# Antibody Fv variants against a Chitinimonas arctica fimbrial protein

Target, the fimbrial protein of Chitinimonas arctica: MPTFGKTCIAQADTWVPLYTAGAGKAPTFNLNMVNCSAGVVTVGFAIGTAGVTNGDRLEFNTPLDPAGQISNVLERTGIQMSAGESIYVRASAANVVDARAYGYED

Starting Fv, numbered sequentially along each chain: VH: QVQLVQSGAEVKKPGASVKVSCKAFGYTFTDYYIHWVRQAPGQGLEWVGWIDSEVDEARYAQKFQGRVTMTRDTSISTAYMELSRLRSDDTAVYYCARMNPDLSGGAMDYWGQGTMVTVSS VL: DIQMTQSPSSVSASVGDRVTIACQASQSISNFLNWYQQRPGKAPQLLIYKASNLKSGVPSRFSGSGSGTDFTLTINSLQPEDFATYYCQQAQESPRTFGGGTKLEIK

Here is the predicted structure of the unmutated complex.
């Protein structure tokens, strides 16, 4: 599956855009987030237009264990979005959470 | 037009509490965080914390942890900061400022006029 | 916490001068650096966000540059209304932290 977007989240407590679906597209994608740090980090995931508001959040303040522990990864699959929507990701600490969205948009 | 209007000046004794309000006008209150920043007389800016206006979530600077509570009332587009166990070095102007958490690099783009809090014995 | 060191602490300059203010972060903050102007007796006002982007309505004589740890604010052709204190602020993480301020005196 092609990558729609990937990032190491550089700014804490801020919804970072990862990918925006183009006109006429209806993507189906998977999301993976991994905590690469030695401490617990909370993460968020949303689909919205021009930012994140109530109703857009699919994950919010979900704890991920430190790197090397059992629950250090968030994985969500088979997610659909409409044209003009964006994937947003969030982490409670800077530079320690990698996020990737991948899938199809035909 | 965007405006943040804060409550009036307060004079308090050491050990008391103060609650400052910040009412928002001209924008969708729940789209922005409200930050609180203070400035002691003749001094620089010091961040106190932020509250998410949409989801009741806040973060505080460590030095205020346990003494500050930030709340909001979305029905009247108002944020609050309450600081307890006041001491003389809490004397400052307290500002509220909004920040878009989704874009713009976390900038505080509009500020309230400030609320002077004086703590004296 | 990320410490922000601002220099100089004050500067005197004449109308029409070019003034440069420096800000240094204790660790990389990418481009998550904002600049504020505070006129005497007034609340701070945003000038520049994400290191180099002017807020709407800010005169083009203001510019910002830098990334990582070293940032500058430049005022070209200083005007009398630019008498103020200038603060940098990192926005990479909480707690948000400000530089100590640079007081600009026009004379």
């Amino acid at each position: 599956m092609p990558t729609f977007g990937k990032t190491c989240i550089a700014q804490a407590d801020t919804w970072v855009p990862l990918y925006t679906a183009g006109a006429g597209k209806a993507p189906t994608f998977n999301l993976n987030m991994v905590n690469c740090s030695a401490g617990v980090v909370t993460v968020g995931f949303a689909i919205g237009t021009a930012g994140v508001t109530n109703g857009d959040r699919l994950e919010f303040n979900t704890p991920l264990d430190p790197a090397g522990q059992i629950s250090n990864v968030l994985e969500r699959t088979g997610i659909q979005m409409s044209a003009g929507e964006s994937i947003y990701v969030r982490a409670s600490a800077a530079n320690v959470v990698d996020a990737r969205a991948y899938g199809y948009e035909d | 037009q965007v405006q943040l209007v804060q409550s009036g000046a307060e004079v308090k004794k050491p050990g008391a509490s103060v609650k400052v309000s910040c009412k928002a006008f001209g924008y969708t209150f729940t789209d922005y965080y409200i930050h609180w920043v203070r400035q002691a007389p003749g001094q620089g800016l010091e961040w106190v914390g932020w509250i998410d206006s949409e989801v009741d979530e806040a973060r505080y600077a460590q030095k205020f942890q346990g003494r500050v509570t930030m709340t909001r009332d979305t029905s009247i587009s108002t944020a609050y900061m309450e600081l307890s166990r006041l001491r003389s070095d809490d004397t400052a102007v307290y500002y509220c400022a909004r920040m878009n958490p989704d874009l713009s690099g976390g900038a505080m783009d509009y500020w309230g006029q400030g609320t002077m809090v004086t703590v004296s014995s | 916490d990320i410490q922000m060191t601002q220099s100089p602490s004050s500067v005197s300059a004449s109308v029409g001068d070019r003034v440069t203010i420096a800000c240094q972060a204790s660790q990389s903050i990418s481009n998550f650096l904002n600049w504020y102007q505070q006129r005497p007796g007034k609340a701070p006002q945003l000038l520049i966000y994400k290191a180099s982007n002017l807020k709407s309505g800010v005169p083009s004589r203001f510019s910002g540059s830098g990334s990582g740890t070293d940032f500058t604010l430049t005022i070209n052709s200083l005007q009398p209304e630019d008498f103020a204190t200038y603060y940098c602020q990192q926005a990479q993480e909480s707690p948000r932290t400000f530089g100590g301020g640079t007081k600009l005196e026009i004379k």

All structures and binding effects here are computed, and only experiments could confirm them.

## Round 1: heavy-chain Y33R

Heavy-chain Y33R sharply reduces predicted binding relative to the starting design, which serves as the template. In CDR-H1, Y33 hydrogen-bonds to target R90. Arginine would put a second positive charge there, which may be unfavorable in this template, but the variant has no reliable docking in which to check this.

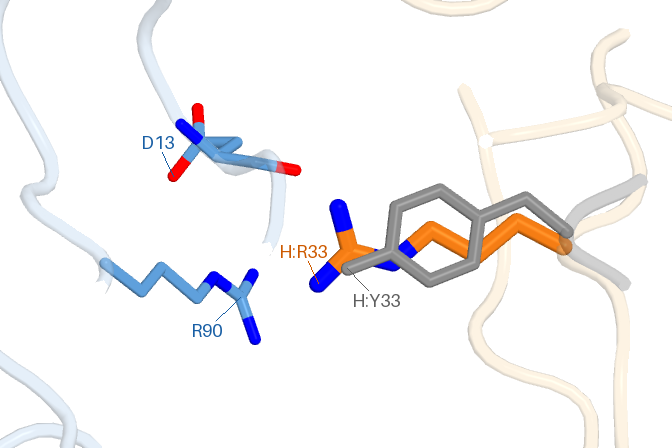
Heavy-chain Y33R overlaid on the template's pose near target D13 and R90, with the old side chain gray, the new one orange and target residues blue. Each close-up shows one of several predicted models, with close polar atoms joined by dashes; a bond that most other predictions lack is treated as absent in the text.

## Round 2: heavy-chain D102S/G105M and light-chain F32M

With heavy-chain D102S/G105M and light-chain F32M, the design ranks far lower. In the template, CDR-H3 residue D102 rests against target G51 and hydrogen-bonds to the V52 backbone, while the G105 backbone bonds to target Q11. Light-chain F32, in CDR-L1, covers target A10 and Q11. The variant cannot be placed with confidence, and the loss cannot be assigned to any one change.

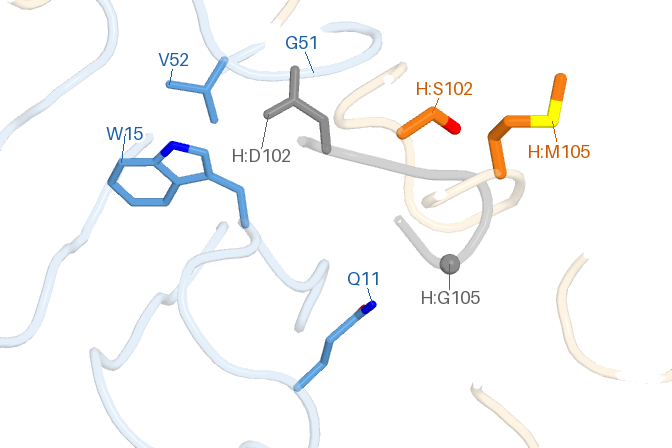
Heavy-chain D102S/G105M overlaid on the template's pose, with target Q11, W15, G51 and V52.

## Round 3: light-chain R96G

Light-chain R96G makes the Fv much less likely to bind, by the model. This CDR-L3 arginine only grazes target A12 and T14, so its contacts do not explain why the variant lacks a dependable pose. Glycine may loosen the loop or remove support for neighboring side chains.

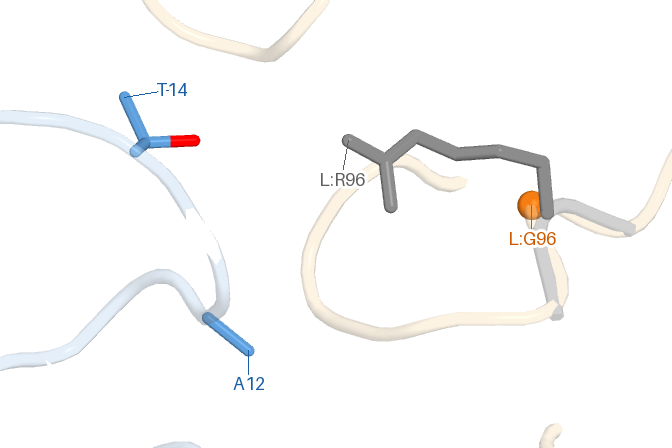
Light-chain R96G superimposed on the template's pose beside target A12 and T14.

## Round 4: light-chain A91E

Light-chain A91E improves predicted binding and becomes the template. Both alanine and glutamate hydrogen-bond to target Q11 through their backbone, so the differences lie elsewhere. New hydrogen bonds reach the target backbone from heavy-chain Y33 to D13, from light-chain E93 to A94, and from light-chain R96 to A12. The larger side chain in CDR-L3 may help indirectly, by adjusting how the loops sit.

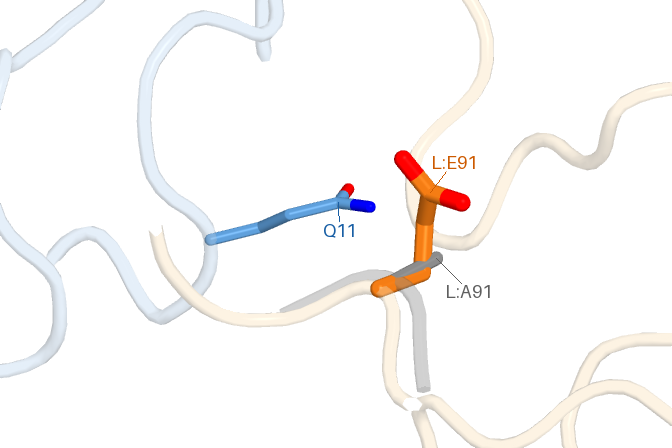
Light-chain A91E beside target Q11.

## Round 5: heavy-chain S104T

The modelled interaction gets far weaker with heavy-chain S104T. The serine, in CDR-H3, makes only glancing contact with target Q11, and the variant yields no trustworthy complex. Threonine's extra methyl group might crowd the loop or alter its backbone preference, though the contacts leave the cause open.

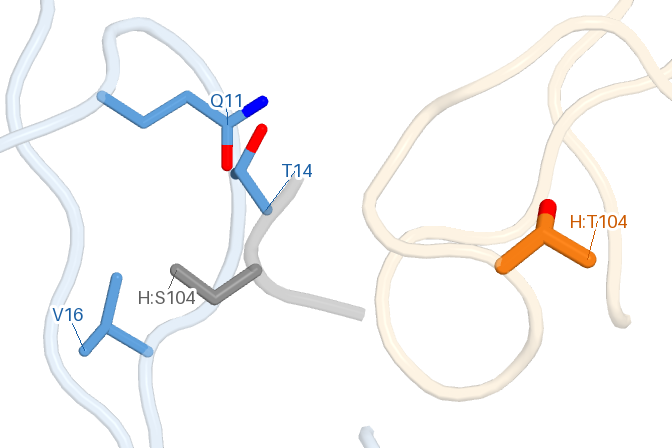
Heavy-chain S104T overlaid on the template's pose near target Q11, T14 and V16.

## Round 6: heavy-chain R59I/S104G and light-chain E93D

Heavy-chain R59I/S104G with light-chain E93D ranks lower than the template. In CDR-H2, R59 forms a salt bridge with target D13 while lying near the like-charged target R90. Isoleucine merely rests against D13. Heavy-chain G104 adds a backbone hydrogen bond to target Q11, and light-chain D93 keeps the glutamate's contacts with target A94.

Elsewhere, light-chain R96 gains a bond to target T14. Heavy-chain Y33 and P101 lose their bonds to the backbones of target D13 and W15, respectively, and heavy-chain D102 leaves target G51. The missing salt bridge is a plausible cause of the decline, but R59I is not tested alone.

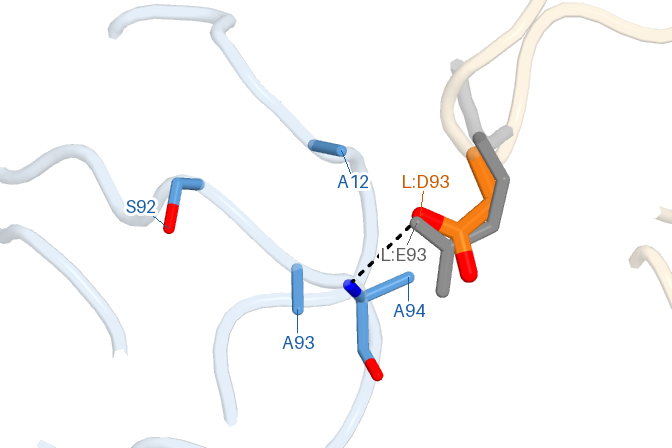
Light-chain E93D with target A12, S92, A93 and A94.

## Round 7: heavy-chain Y33R

On the template carrying light-chain E91, heavy-chain Y33R is predicted to stabilize the complex, and it is carried forward. Arginine keeps the hydrogen bond to the target D13 backbone but gives up the one to target R90, now a nearby like charge. Heavy-chain E57 also comes close to the similarly charged target D13. Heavy-chain D102 loses its contact with target G51, and light-chain S94 and R96 lose bonds to target D13 and A12.

These contacts do not account for the gain. The same change ranks far lower in round 1, and the two templates differ only at light-chain position 91. Perhaps E91 seats the loops so that the acidic surroundings can accommodate an arginine.

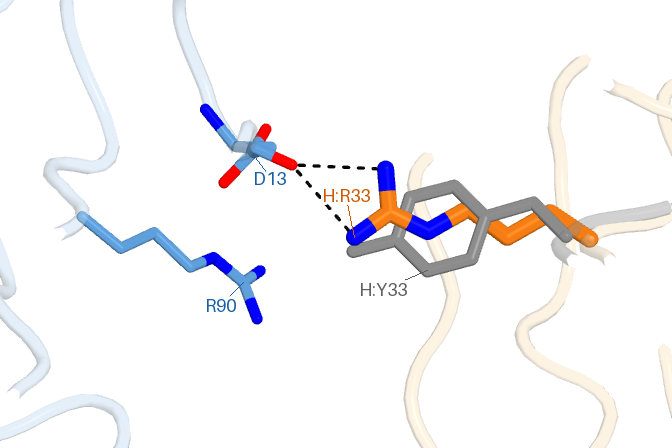
Heavy-chain Y33R with target D13 and R90.

## Round 8: light-chain Q92L

Predicted binding is essentially unchanged by light-chain Q92L, so the template stays. Leucine preserves this CDR-L3 position's backbone-to-backbone hydrogen bond with target A12 and its packing against A94. The glutamine's bond to the target A10 backbone disappears, as does the bond from light-chain E93 to target A94. Neither seems essential here.

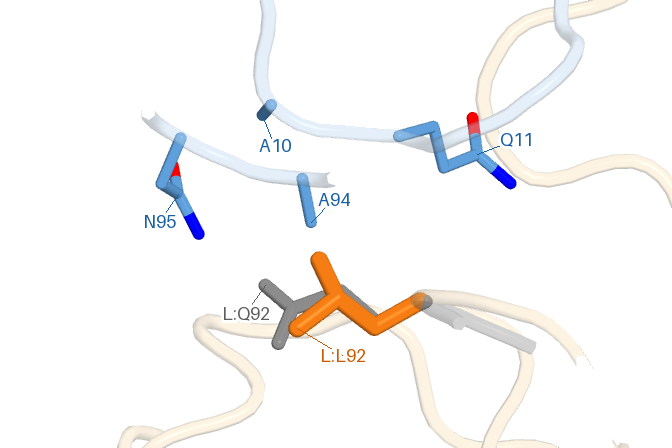
Light-chain Q92L among target A10, Q11, A94 and N95.

## Round 9: heavy-chain M99E and light-chain E91N/Q92L

Combining heavy-chain M99E with light-chain E91N/Q92L makes the modelled interaction stronger, and all three enter the template. Position 99, in CDR-H3, has no persistent target contact as either methionine or glutamate. Light-chain N91 keeps the backbone bond to target Q11, and the contacts kept and lost around L92 match round 8. The heavy-chain G105 backbone regains the bond to target Q11 seen in the starting design.

Since Q92L alone is neutral, the benefit probably comes from M99E, E91N or the combination. Moving an acidic group from one loop to the other could alter how they settle together, but neither change is isolated.

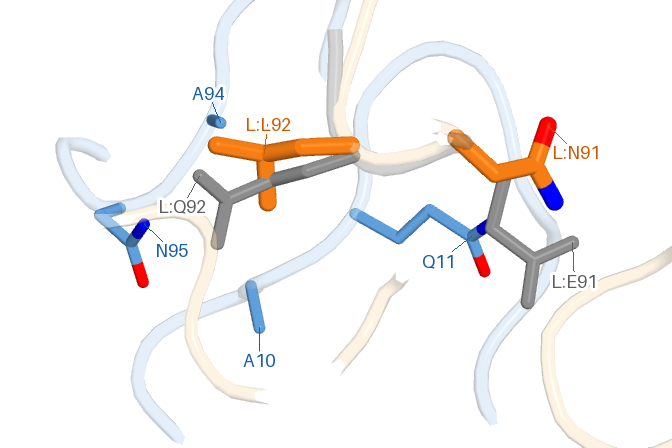
Light-chain E91N/Q92L with target A10, Q11, A94 and N95.

## Round 10: heavy-chain E54Q/V55Q/E57Y

Heavy-chain E54Q/V55Q/E57Y greatly reduces predicted binding. In the template's CDR-H2, E54 forms a salt bridge with target R57 and hydrogen-bonds to T53 and the N54 backbone. Heavy-chain V55 and E57 lie against target F60, and E57 also bonds to target N61 and pairs with R90. No convincing pose emerges for the variant. Removing two negative charges that face arginines, while making a hydrophobic contact polar, probably spoils the match to this patch.

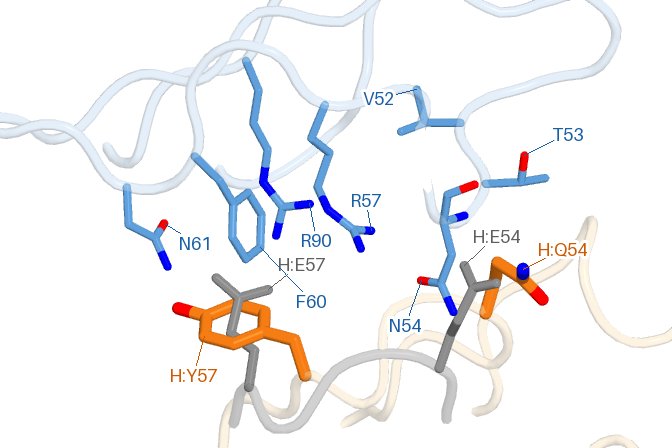
Heavy-chain E54Q/E57Y with target V52, T53, N54, R57, F60, N61 and R90.

## Round 11: light-chain L92W

Light-chain L92W is predicted to destabilize the complex severely. Glutamine and leucine both fit against target A94 while their backbone bonds to target A12. The rigid indole may be too bulky to allow that close approach, although the variant's placement is too uncertain to show a clash.

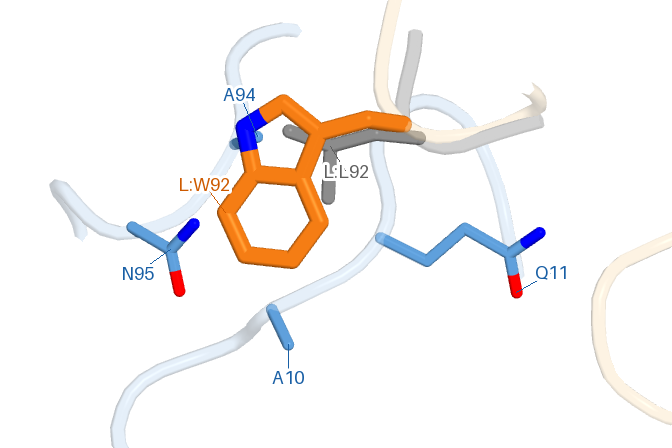
Light-chain L92W laid over the template's pose near target A10, Q11, A94 and N95.

## Round 12: light-chain E93D

The design ranks about the same with light-chain E93D, which is not kept. In this template, E93 of CDR-L3 only brushes target A12 and A94. The shorter aspartate sits against A94 and hydrogen-bonds to its backbone, and heavy-chain R59 gains a bond to target N61. Added polar contacts need not bring a net benefit, possibly because they replace bonds to water.

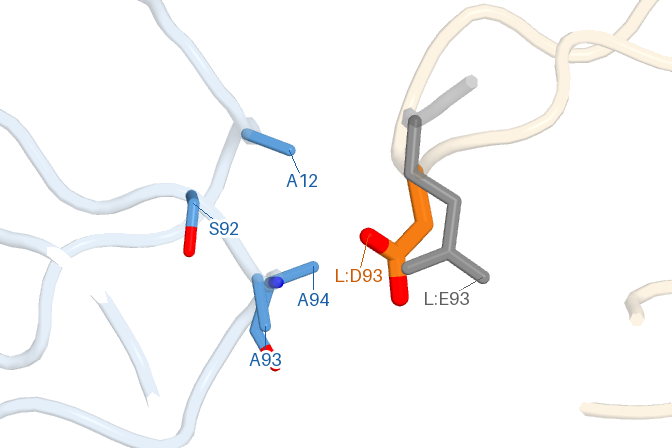
Light-chain E93D beside target A12, S92, A93 and A94.

## Round 13: light-chain F32Q

Light-chain F32Q weakens the modelled interaction. The phenylalanine ring lies across target A10 and Q11, whereas glutamine offers a hydrogen bond to Q11 in place of that packing. A broad nonpolar face appears to suit this part of the target loop better than a flexible amide.

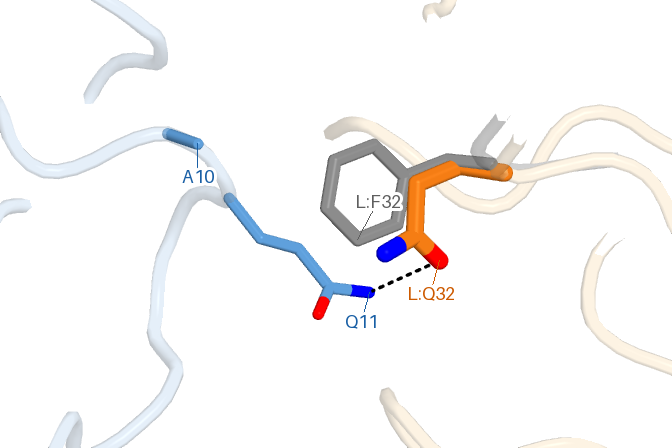
Light-chain F32Q with target A10 and Q11.

## Round 14: heavy-chain E54N

Heavy-chain E54N leaves predicted binding about level, and the template keeps E54. Asparagine hydrogen-bonds to target N54 but gives up the contacts with target T53 and the salt bridge with R57. That bridge therefore looks dispensable, which points toward heavy-chain positions 55 or 57 as the source of the loss in round 10.

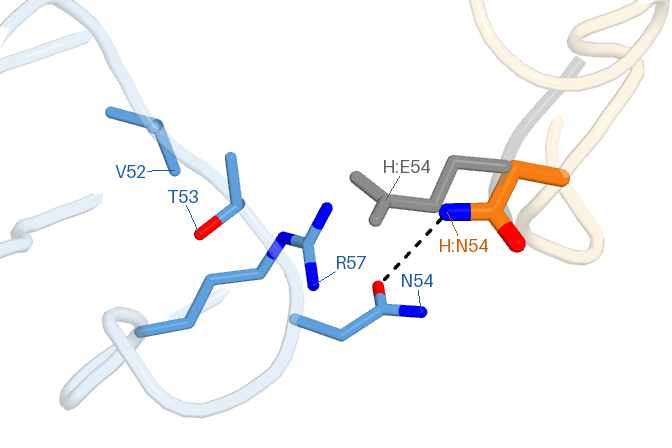
Heavy-chain E54N near target V52, T53, N54 and R57.

## Round 15: heavy-chain E57M

With heavy-chain E57M, the Fv is far less likely to bind, by the model. Methionine could in principle still lie against target F60, but it cannot replace the glutamate's salt bridge with R90 or its hydrogen bond to N61, and no reliable pose is found. The carboxylate appears important despite its closeness to target D13, consistent with round 10.

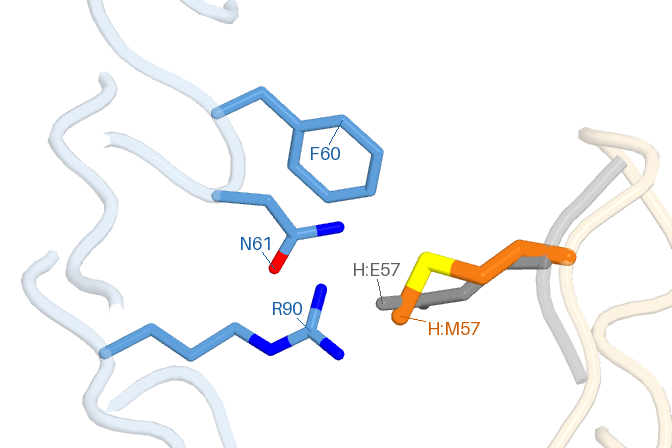
Heavy-chain E57M overlaid on the template's pose, with target F60, N61 and R90.

## The highest-ranked design

The round 9 template ranks highest, far above the start, and its predicted interface is moderately confident. Relative to the start, it carries heavy-chain Y33R/M99E and light-chain A91N/Q92L.

Final Fv: VH: QVQLVQSGAEVKKPGASVKVSCKAFGYTFTDYRIHWVRQAPGQGLEWVGWIDSEVDEARYAQKFQGRVTMTRDTSISTAYMELSRLRSDDTAVYYCARENPDLSGGAMDYWGQGTMVTVSS VL: DIQMTQSPSSVSASVGDRVTIACQASQSISNFLNWYQQRPGKAPQLLIYKASNLKSGVPSRFSGSGSGTDFTLTINSLQPEDFATYYCQQNLESPRTFGGGTKLEIK

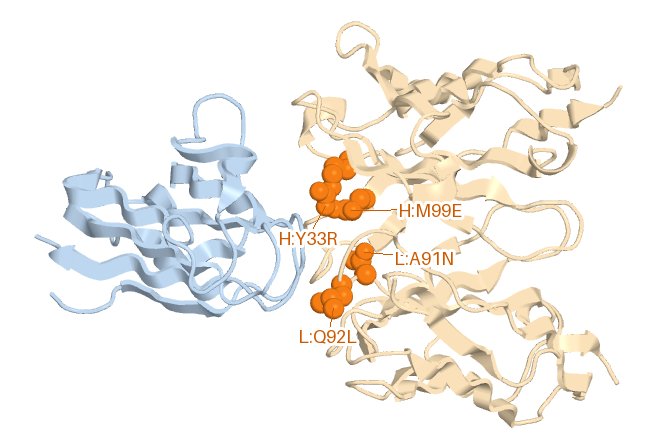
The final complex, with the target pale blue, the Fv pale orange and the side chains that differ from the start as orange spheres.

## What this target wants from a binder

At target F60, N61 and R90, the predictions favor glutamate at heavy-chain 57. Nearby, the best design keeps hydrophobic heavy-chain V55 against F60, and heavy-chain W50 and R59 against target D13, though none is tested alone. Heavy-chain 54 accepts glutamate or asparagine.

Along the target loop from A10 to D13, they favor an aromatic ring at light-chain 32 and backbone hydrogen bonds from light-chain 91 and 92 and heavy-chain G105. Light-chain 91 does better as glutamate than alanine, and asparagine serves there alongside heavy-chain E99. Light-chain 92 takes glutamine or leucine, and 93 takes either acidic residue. Arginine at heavy-chain 33 is favored only once light-chain A91 has been replaced.

The predictions argue against removing the charge at heavy-chain 57, placing tryptophan at light-chain 92 or trading the light-chain F32 ring for an amide. They also disfavor heavy-chain S104T and light-chain R96G, so a residue with little target contact is not necessarily free to change.